The target is a tRNA-binding domain-containing protein, or possibly one domain of it: MIFAYNKAHVGDTLMVIIADDKGTENSVIRKGNVAQVKDESGQIVAWNFFHLSDHLVIEGNGQVEVTKEQLAELNRLIKEAGFTETLVEDNEPKIVVGYVKTCVPHPDSDHLSITETQVSDSETLQIVCGAPNIEAGQKVVVAKPGAMMPDGMMIWPGTLRGVESFGMICSAKELQLPNAPEKKGILVLPADAVIGEDFLKTRSV

The starting binder is a 115-residue nanobody: QLQLVESGGGLVQAGGSMRLSCAASRNIVDYSMGWHRQAPGKQRELVAKINRFVADYADSVKGRFTISRDNTKNTVYLQMNSLKVEDTAVYYCAARNSPLDETYWGQGTQVTVSS

The two are predicted to dock like this:
């Protein structure tokens, strides 16, 4: 679950991103200043809170952190508007340290590789990668489905030349790290990097 | 297939203003839209980009240029103020739906800033 706010460039609306709509036609139910967004299957994919500055003080240019008190106020607004759902705090990190377990050539590309990349003790993701330096045995940075990149791009499952990809292995440039190299390639972490750690919050620089 | 058409380029004096437009052939709500420029003999560089969550600028244009969009018209704008001779370039509109996707490019529009 991602909170996004950009009053200066987008407007006084807090956007809550829950799930991928997969390009399907969404249905919107607006009750006052609260809008619920559902996909064709009836899954809630987003919420919008209009005129947010009347209720909360949040500053940002893209992804924002919401406090427990702010989340409680959002849930009060949902109920006051007449919805029955509750936003549950989600502290699961989406940009994490991963480990490339396997890396094989993509059958339909001379530039792509298919990886099985571990992102926690219990989770391994198939990720298609086009970086020239990708190989098995590397510690890397993975943007999981539902991650927002520093440039505001959302990461969702996709297909690259007929093979599904359930995330992105990031470069230093995509992470907007200082002194990112000009050459194409993923960021390779030290071997002692801890699989599953939140890269953005635990990075000591 | 997404098509992008730039307009609004031309000749302008230093210190002047100009607004570029980029018309998209389809809905752009979910796209990251951007302006790049290429001066003669130089590499193409990012000028500004915007999606529905973030707007971002090259250091060389911060405070002078403003990117905006009108999703009802499927159009992205670049307002350029306090123009300098070094802003002379071909300006290209760009669009990308996902980091995993290829970038769509327009044909470019020439901006010439005279001293």
């Amino acid at each position: 679950m991602i909170f996004a706010y950009n009053k200066a460039h987008v407007g006084d609306t807090l956007m809550v991103i829950i799930a991928d709509d997969k390009g399907t036609e969404n249905s919107v139910i607006r009750k006052g200043n609260v809008a619920q967004v559902k996909d064709e299957s009836g899954q809630i994919v987003a919420w919008n809170f209009f005129h947010l500055s009347d209720h909360l003080v949040i500053e940002g240019n893209g992804q924002v952190e919401v406090t427990k008190e702010q989340l409680a106020e959002l849930n009060r607004l949902i109920k006051e508007a007449g919805f029955t759902e509750t936003l549950v705090e989600d502290n699961e990190p989406k940009i994490v340290v991963g480990y490339v377990k396997t890396c094989v050539p993509h059958p339909d590309s001379d530039h792509l590789s298919i990886t099985e990349t571990q992102v926690s003790d219990s989770e391994t993701l198939q990720i298609v990668c086009g970086a020239p330096n990708i190989e098995a045995g590397q510690k890397v940075v993975v943007a999981k489905p539902g991650a927002m990149m520093p440039d505001g791009m959302m990461i969702w499952p996709g297909t690259l030349r007929g093979v599904e990809s359930f995330g992105m292995i990031c470069s230093a440039k995509e992470l907007q790290l200082p002194n990112a190299p000009e050459k194409k390639g993923i960021l390779v972490l030290p071997a002692d990097a801890v699989i599953g750690e939140d890269f953005l919050k635990t990075r000591s620089v | 297939q997404l098509q992008l058409v730039e307009s609004g380029g031309g000749l302008v004096q230093a210190g002047g203003s100009m607004r570029l437009s980029c018309a998209a052939s389809r809905n752009i709500v979910d796209y990251s839209m951007g302006w790049h420029r290429q001066a003669p003999g130089k590499q193409r560089e990012l000028v500004a980009k915007i999606n529905r969550f973030v707007a971002d600028y090259a250091d060389s244009v911060k405070g002078r240029f403003t990117i905006s969009r009108d999703n009802t018209k499927n159009t992205v704008y670049l307002q350029m103020n306090s123009l300098k001779v070094e802003d002379t370039a071909v300006y290209y509109c760009a669009a990308r739906n996902s980091p995993l996707d290829e970038t769509y490019w327009g044909q470019g529009t020439q901006v010439t800033v005279s001293s």

The site combines strand residues of the target, including the nonpolar A4, M15, I17, M148, M153 and M154, with loops carrying N6, H9, V10, N61 and the acidic D21 and D151. Numbering runs sequentially along each chain and follows no antibody scheme. All structures and binding effects here are computed, not measured. Each mutant is made from and compared with the reference, the best design so far. The first reference is the starting nanobody, which cannot be placed reliably on the target.

The first mutant, D30R, reverses a charge in CDR1, where the aspartate has no assignable contacts. Relative to the reference, D30R makes the predicted interaction stronger. R30 forms salt bridges with target D20 and D21 and lies against K22 and G23, so charge complementarity is the likely reason. D30R is carried forward.

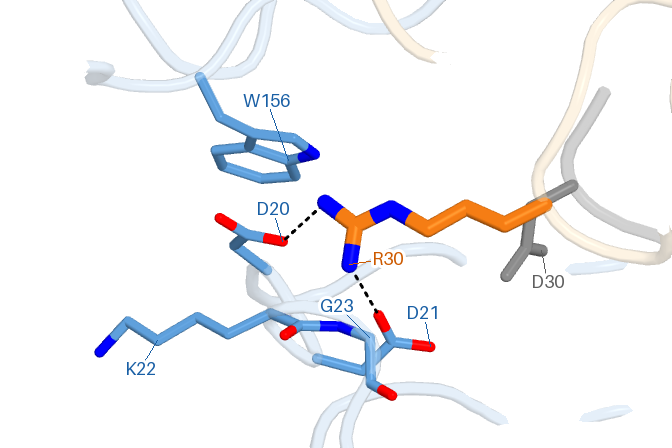
D30R beside target D20, D21, K22 and G23, with the old side chain gray, the new one orange and target residues blue. Dashes in these pictures mark polar contacts in a single prediction; only those that persist from model to model count as bonds in the text.

F53I changes a CDR2 phenylalanine that rests on target A4, M15, I17, M148 and G152 and hydrogen-bonds through its backbone to N6. The modelled interaction loses strength against the reference. No dependable binding position emerges, perhaps because a smaller, branched side chain cannot cover the same nonpolar patch.

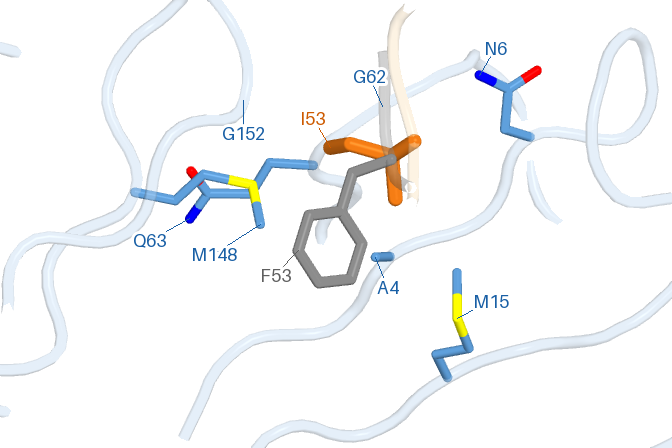
F53I with target A4, N6, M15 and M148.

F53N puts a small amide in place of the same ring. This variant is expected to lose affinity. N53 keeps the backbone bond to target N6 and touches A4, Y5 and V10, but not M15, I17 or M148. Binder R52 gains contact with target M148 and M154, while binder N51 loses its hydrogen bond to target G152. The rearrangement apparently cannot replace the ring's packing.

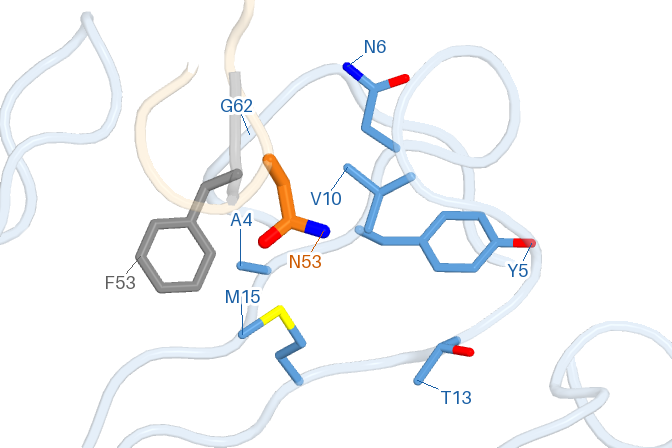
F53N with target A4, Y5, N6 and V10.

R30Y replaces the arginine paired with target D20 and D21. Introducing it brings a predicted decline in binding. The nanobody's placement becomes uncertain again, which suggests that position 30 needs positive charge and not simply bulk.

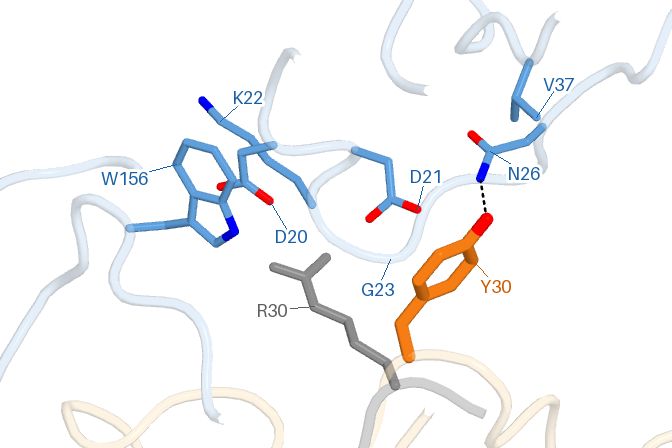
R30Y with target D20, D21, K22 and G23.

D56M removes a CDR2 aspartate that hydrogen-bonds to target Q176. Modelled against the target, the variant shows a gain in affinity. M56 gives up that bond and leans on target D151, an acidic neighbour that plausibly suits a neutral side chain better than another acid. The reference becomes D30R + D56M.

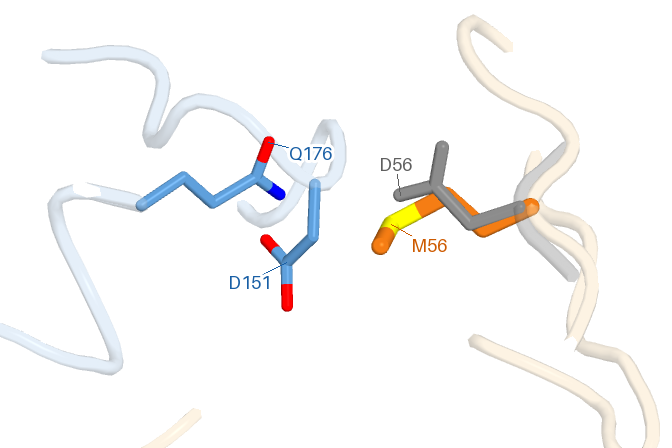
D56M with target D151 and Q176.

P99H alters a CDR3 proline lying against target M153, I155 and M168. The prediction is a probable wash. H99 finds no lasting partner, and binder L100 loses contact with target L160, so these contacts seem dispensable here. The reference keeps proline.

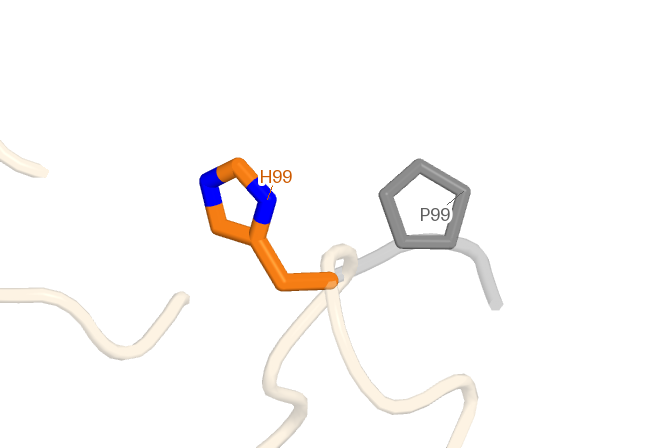
P99H, with the old binder laid onto the new pose and no target residue near enough to draw.

Y57H exchanges a CDR2 tyrosine that makes no consistent contact with the target. Relative to the reference, it makes the computed interaction neither stronger nor weaker. The histidine also stays clear of the target, which may explain the indifference. The reference is unchanged.

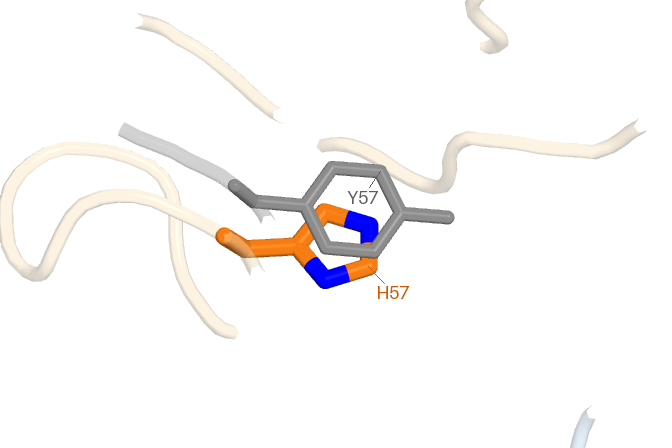
Y57H, with no target residue near enough to draw.

V54R enlarges a CDR2 valine that sits on target D151 and G152. The predicted interaction loses a great deal of strength against the reference. Yet R54 keeps both contacts, adds target G62 and P150, and hydrogen-bonds to the backbones of N61 and P150, while binder R96 reaches target M153. The contacts do not explain the loss, although confining a long, charged side chain may be costly.

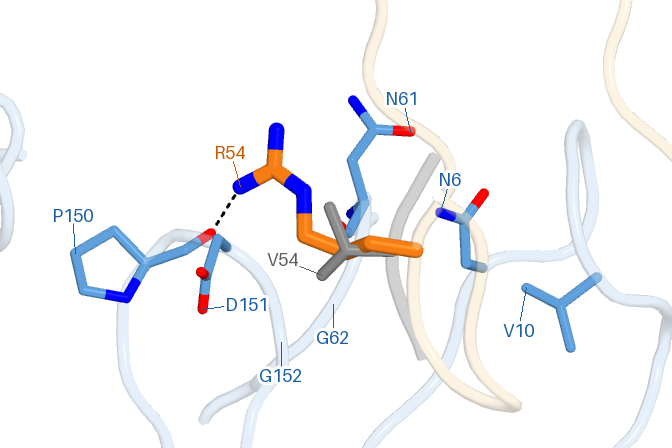
V54R with target N61, G62, P150, D151 and G152.

V54S makes the same valine small and polar. The variant is expected to lose much of its affinity. S54 touches target N61 and bonds to the backbone of D151, but binder F53 loses its backbone bond to target N6. Valine's compact, nonpolar shape may help to seat the loop.

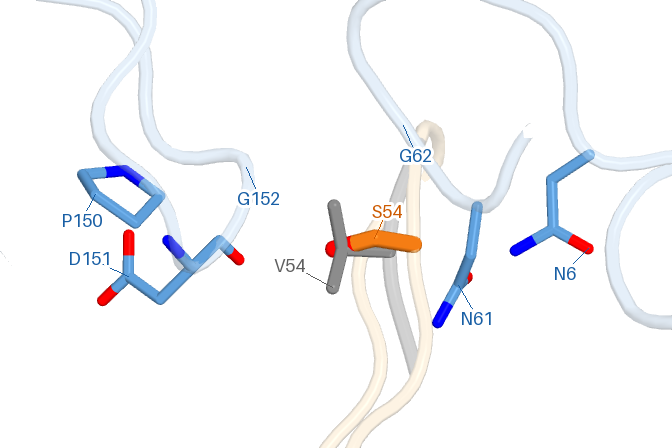
V54S with target N6, N61, D151 and G152.

L100T shortens the CDR3 leucine that meets target L160. Introducing it gives a steep decline in predicted binding. T100 still meets L160, so the contacts leave this result unexplained.

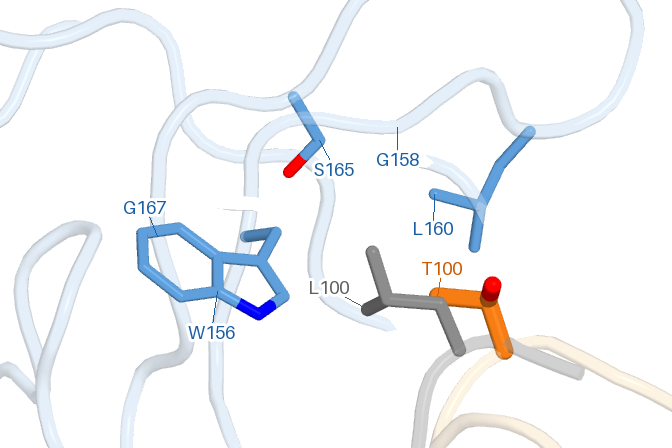
L100T with target W156, G158 and L160.

N51M replaces a CDR2 asparagine that touches target G152 and hydrogen-bonds to its backbone. Modelled against the target, the variant shows a large loss in affinity. M51 contacts target G152 and M153 but lacks the hydrogen bond, which probably matters more than the added packing.

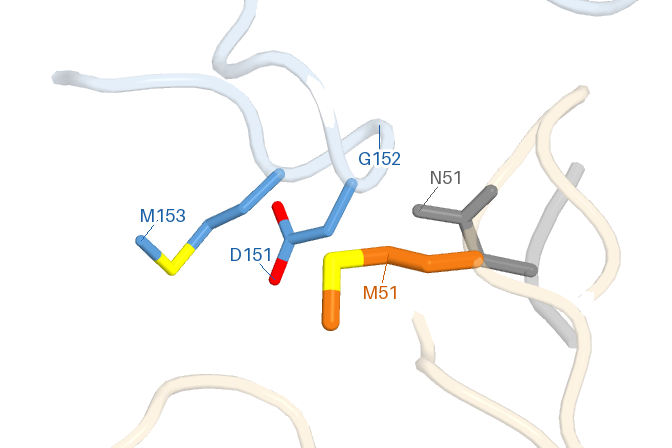
N51M with target D151, G152 and M153.

R52N changes a CDR2 arginine that only grazes target V10 and M15. The prediction is a probable impairment, and a severe one. N52 still brushes V10, and so small a change in contacts does not account for the effect.

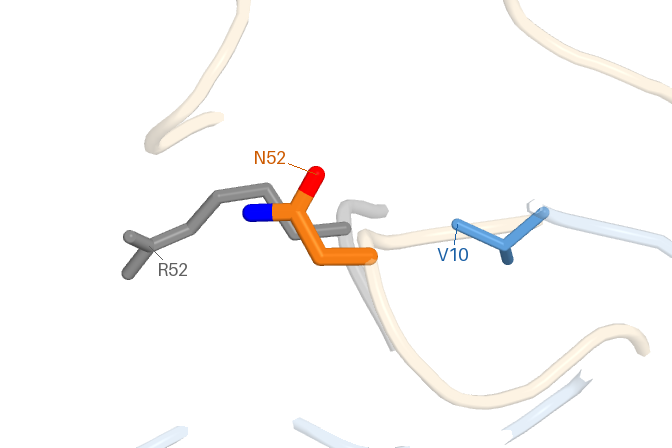
R52N with target V10.

Y57H + P99H combines two substitutions, at a tyrosine with no regular partner and a proline resting on target M153, I155 and M168. Relative to the reference, the pair makes the predicted interaction far stronger. H57 only skims target H9, H99 has no stable contact, and binder L100 leaves target L160. In CDR2, however, I50 now meets target V10, V54 meets target N61, and F53 gains a backbone-to-backbone hydrogen bond with target G62. Neither substitution helps alone, so the two appear to cooperate, perhaps by letting CDR2 settle more closely. Both join the reference.

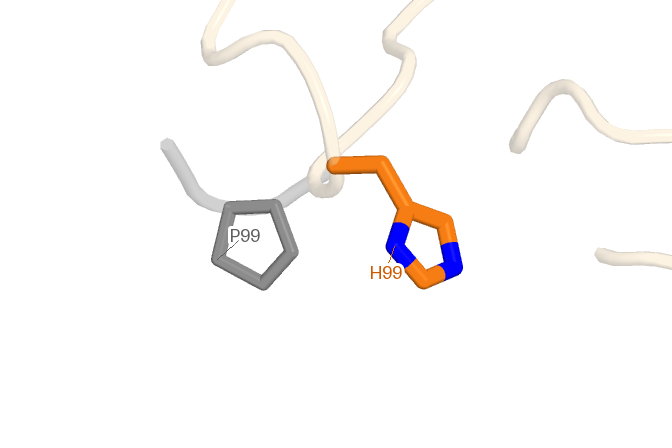
P99H in the double mutant, with the old binder laid onto the new pose and no target residue near enough to draw.

R30D + A55I changes the arginine now paired with target D21, and a CDR2 alanine that touches target H9 and bonds through its backbone to N61. Introducing both produces a sharp decline in computed binding. D30 puts a like charge beside D21, and I55 keeps H9 but loses the N61 bond. The nanobody shifts: its I50 leaves target H9 and V10, and its F53 loses the bond to target G62. New links from binder K49, R96 and S98 to target D151, M153 and M154, respectively, do not compensate. Repulsion and crowding are both plausible causes, and this mutant cannot separate them.

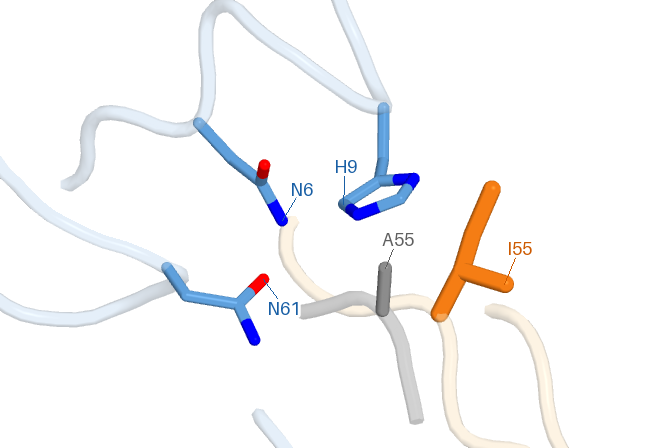
A55I with target N6, H9 and N61.

V54W puts tryptophan where valine now contacts target N61, D151 and G152. The variant is predicted to lose affinity heavily. It has no well-defined position on the target, possibly because the ring is too large for a spot where arginine and serine also fare poorly.

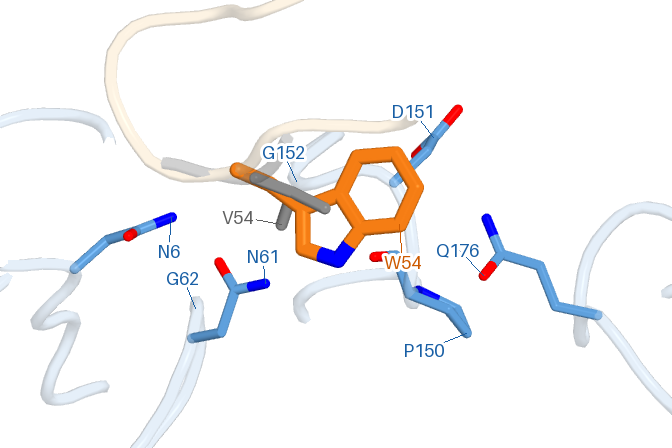
V54W with target N61, P150, D151 and G152.

F53L replaces the residue that now covers target A4, M15, I17, M148 and M154 and makes backbone bonds to N6 and G62. Introducing leucine causes a large decline in predicted binding. L53 keeps the N6 bond and touches target A4, Y5, N6, V10 and M15, but loses I17, M148, M154 and the G62 bond. Binder I50 and V54 part from target V10 and N61, and binder N51 loses its bond to target G152. As with isoleucine, hydrophobicity without the ring's reach seems insufficient.

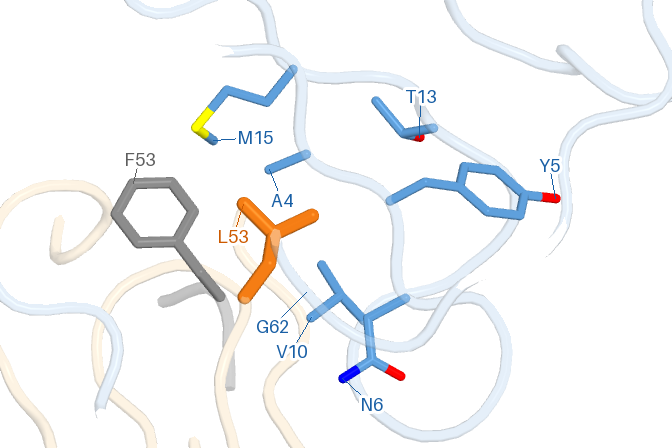
F53L with target A4, Y5, N6, V10 and M15.

The best design is D30R + D56M + Y57H + P99H, which has a confidently modelled interface and is predicted to bind far better than the start: QLQLVESGGGLVQAGGSMRLSCAASRNIVRYSMGWHRQAPGKQRELVAKINRFVAMHADSVKGRFTISRDNTKNTVYLQMNSLKVEDTAVYYCAARNSHLDETYWGQGTQVTVSS

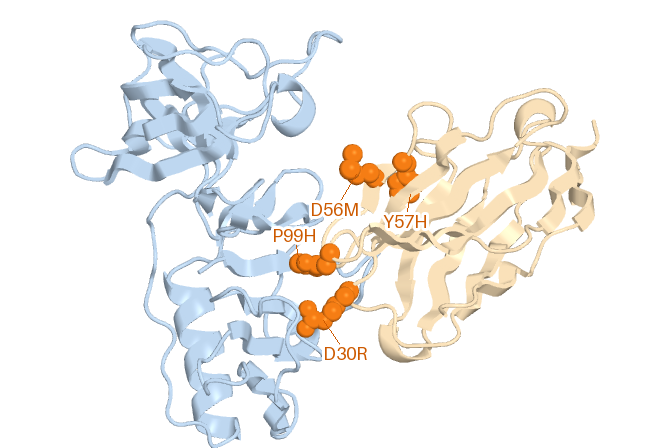
The final complex, with the target pale blue, the binder pale orange and side chains that differ from the start as orange spheres.

The predictions favor an interface carried by CDR2. Position 53 prefers phenylalanine, spanning the target's methionine-rich strand surface. Position 51 prefers asparagine, bonded to the backbone of target D151 and G152, and position 54 prefers the compact, nonpolar valine. Binder I50 and A55, with framework S68 and R69, hold the target loop at H9 and V10. At the acidic parts of the site, the models favor arginine at position 30 and a neutral methionine over aspartate at 56. They also favor keeping binder R52 and L100 and introducing H57 and H99 together, although direct contacts explain none of these preferences.

The predictions argue against an acidic or aromatic residue at 30, a smaller side chain at 53, a polar or bulky one at 54, and loss of the hydrogen-bonding amide at 51. Additional contacts alone do not ensure stronger predicted binding to this target.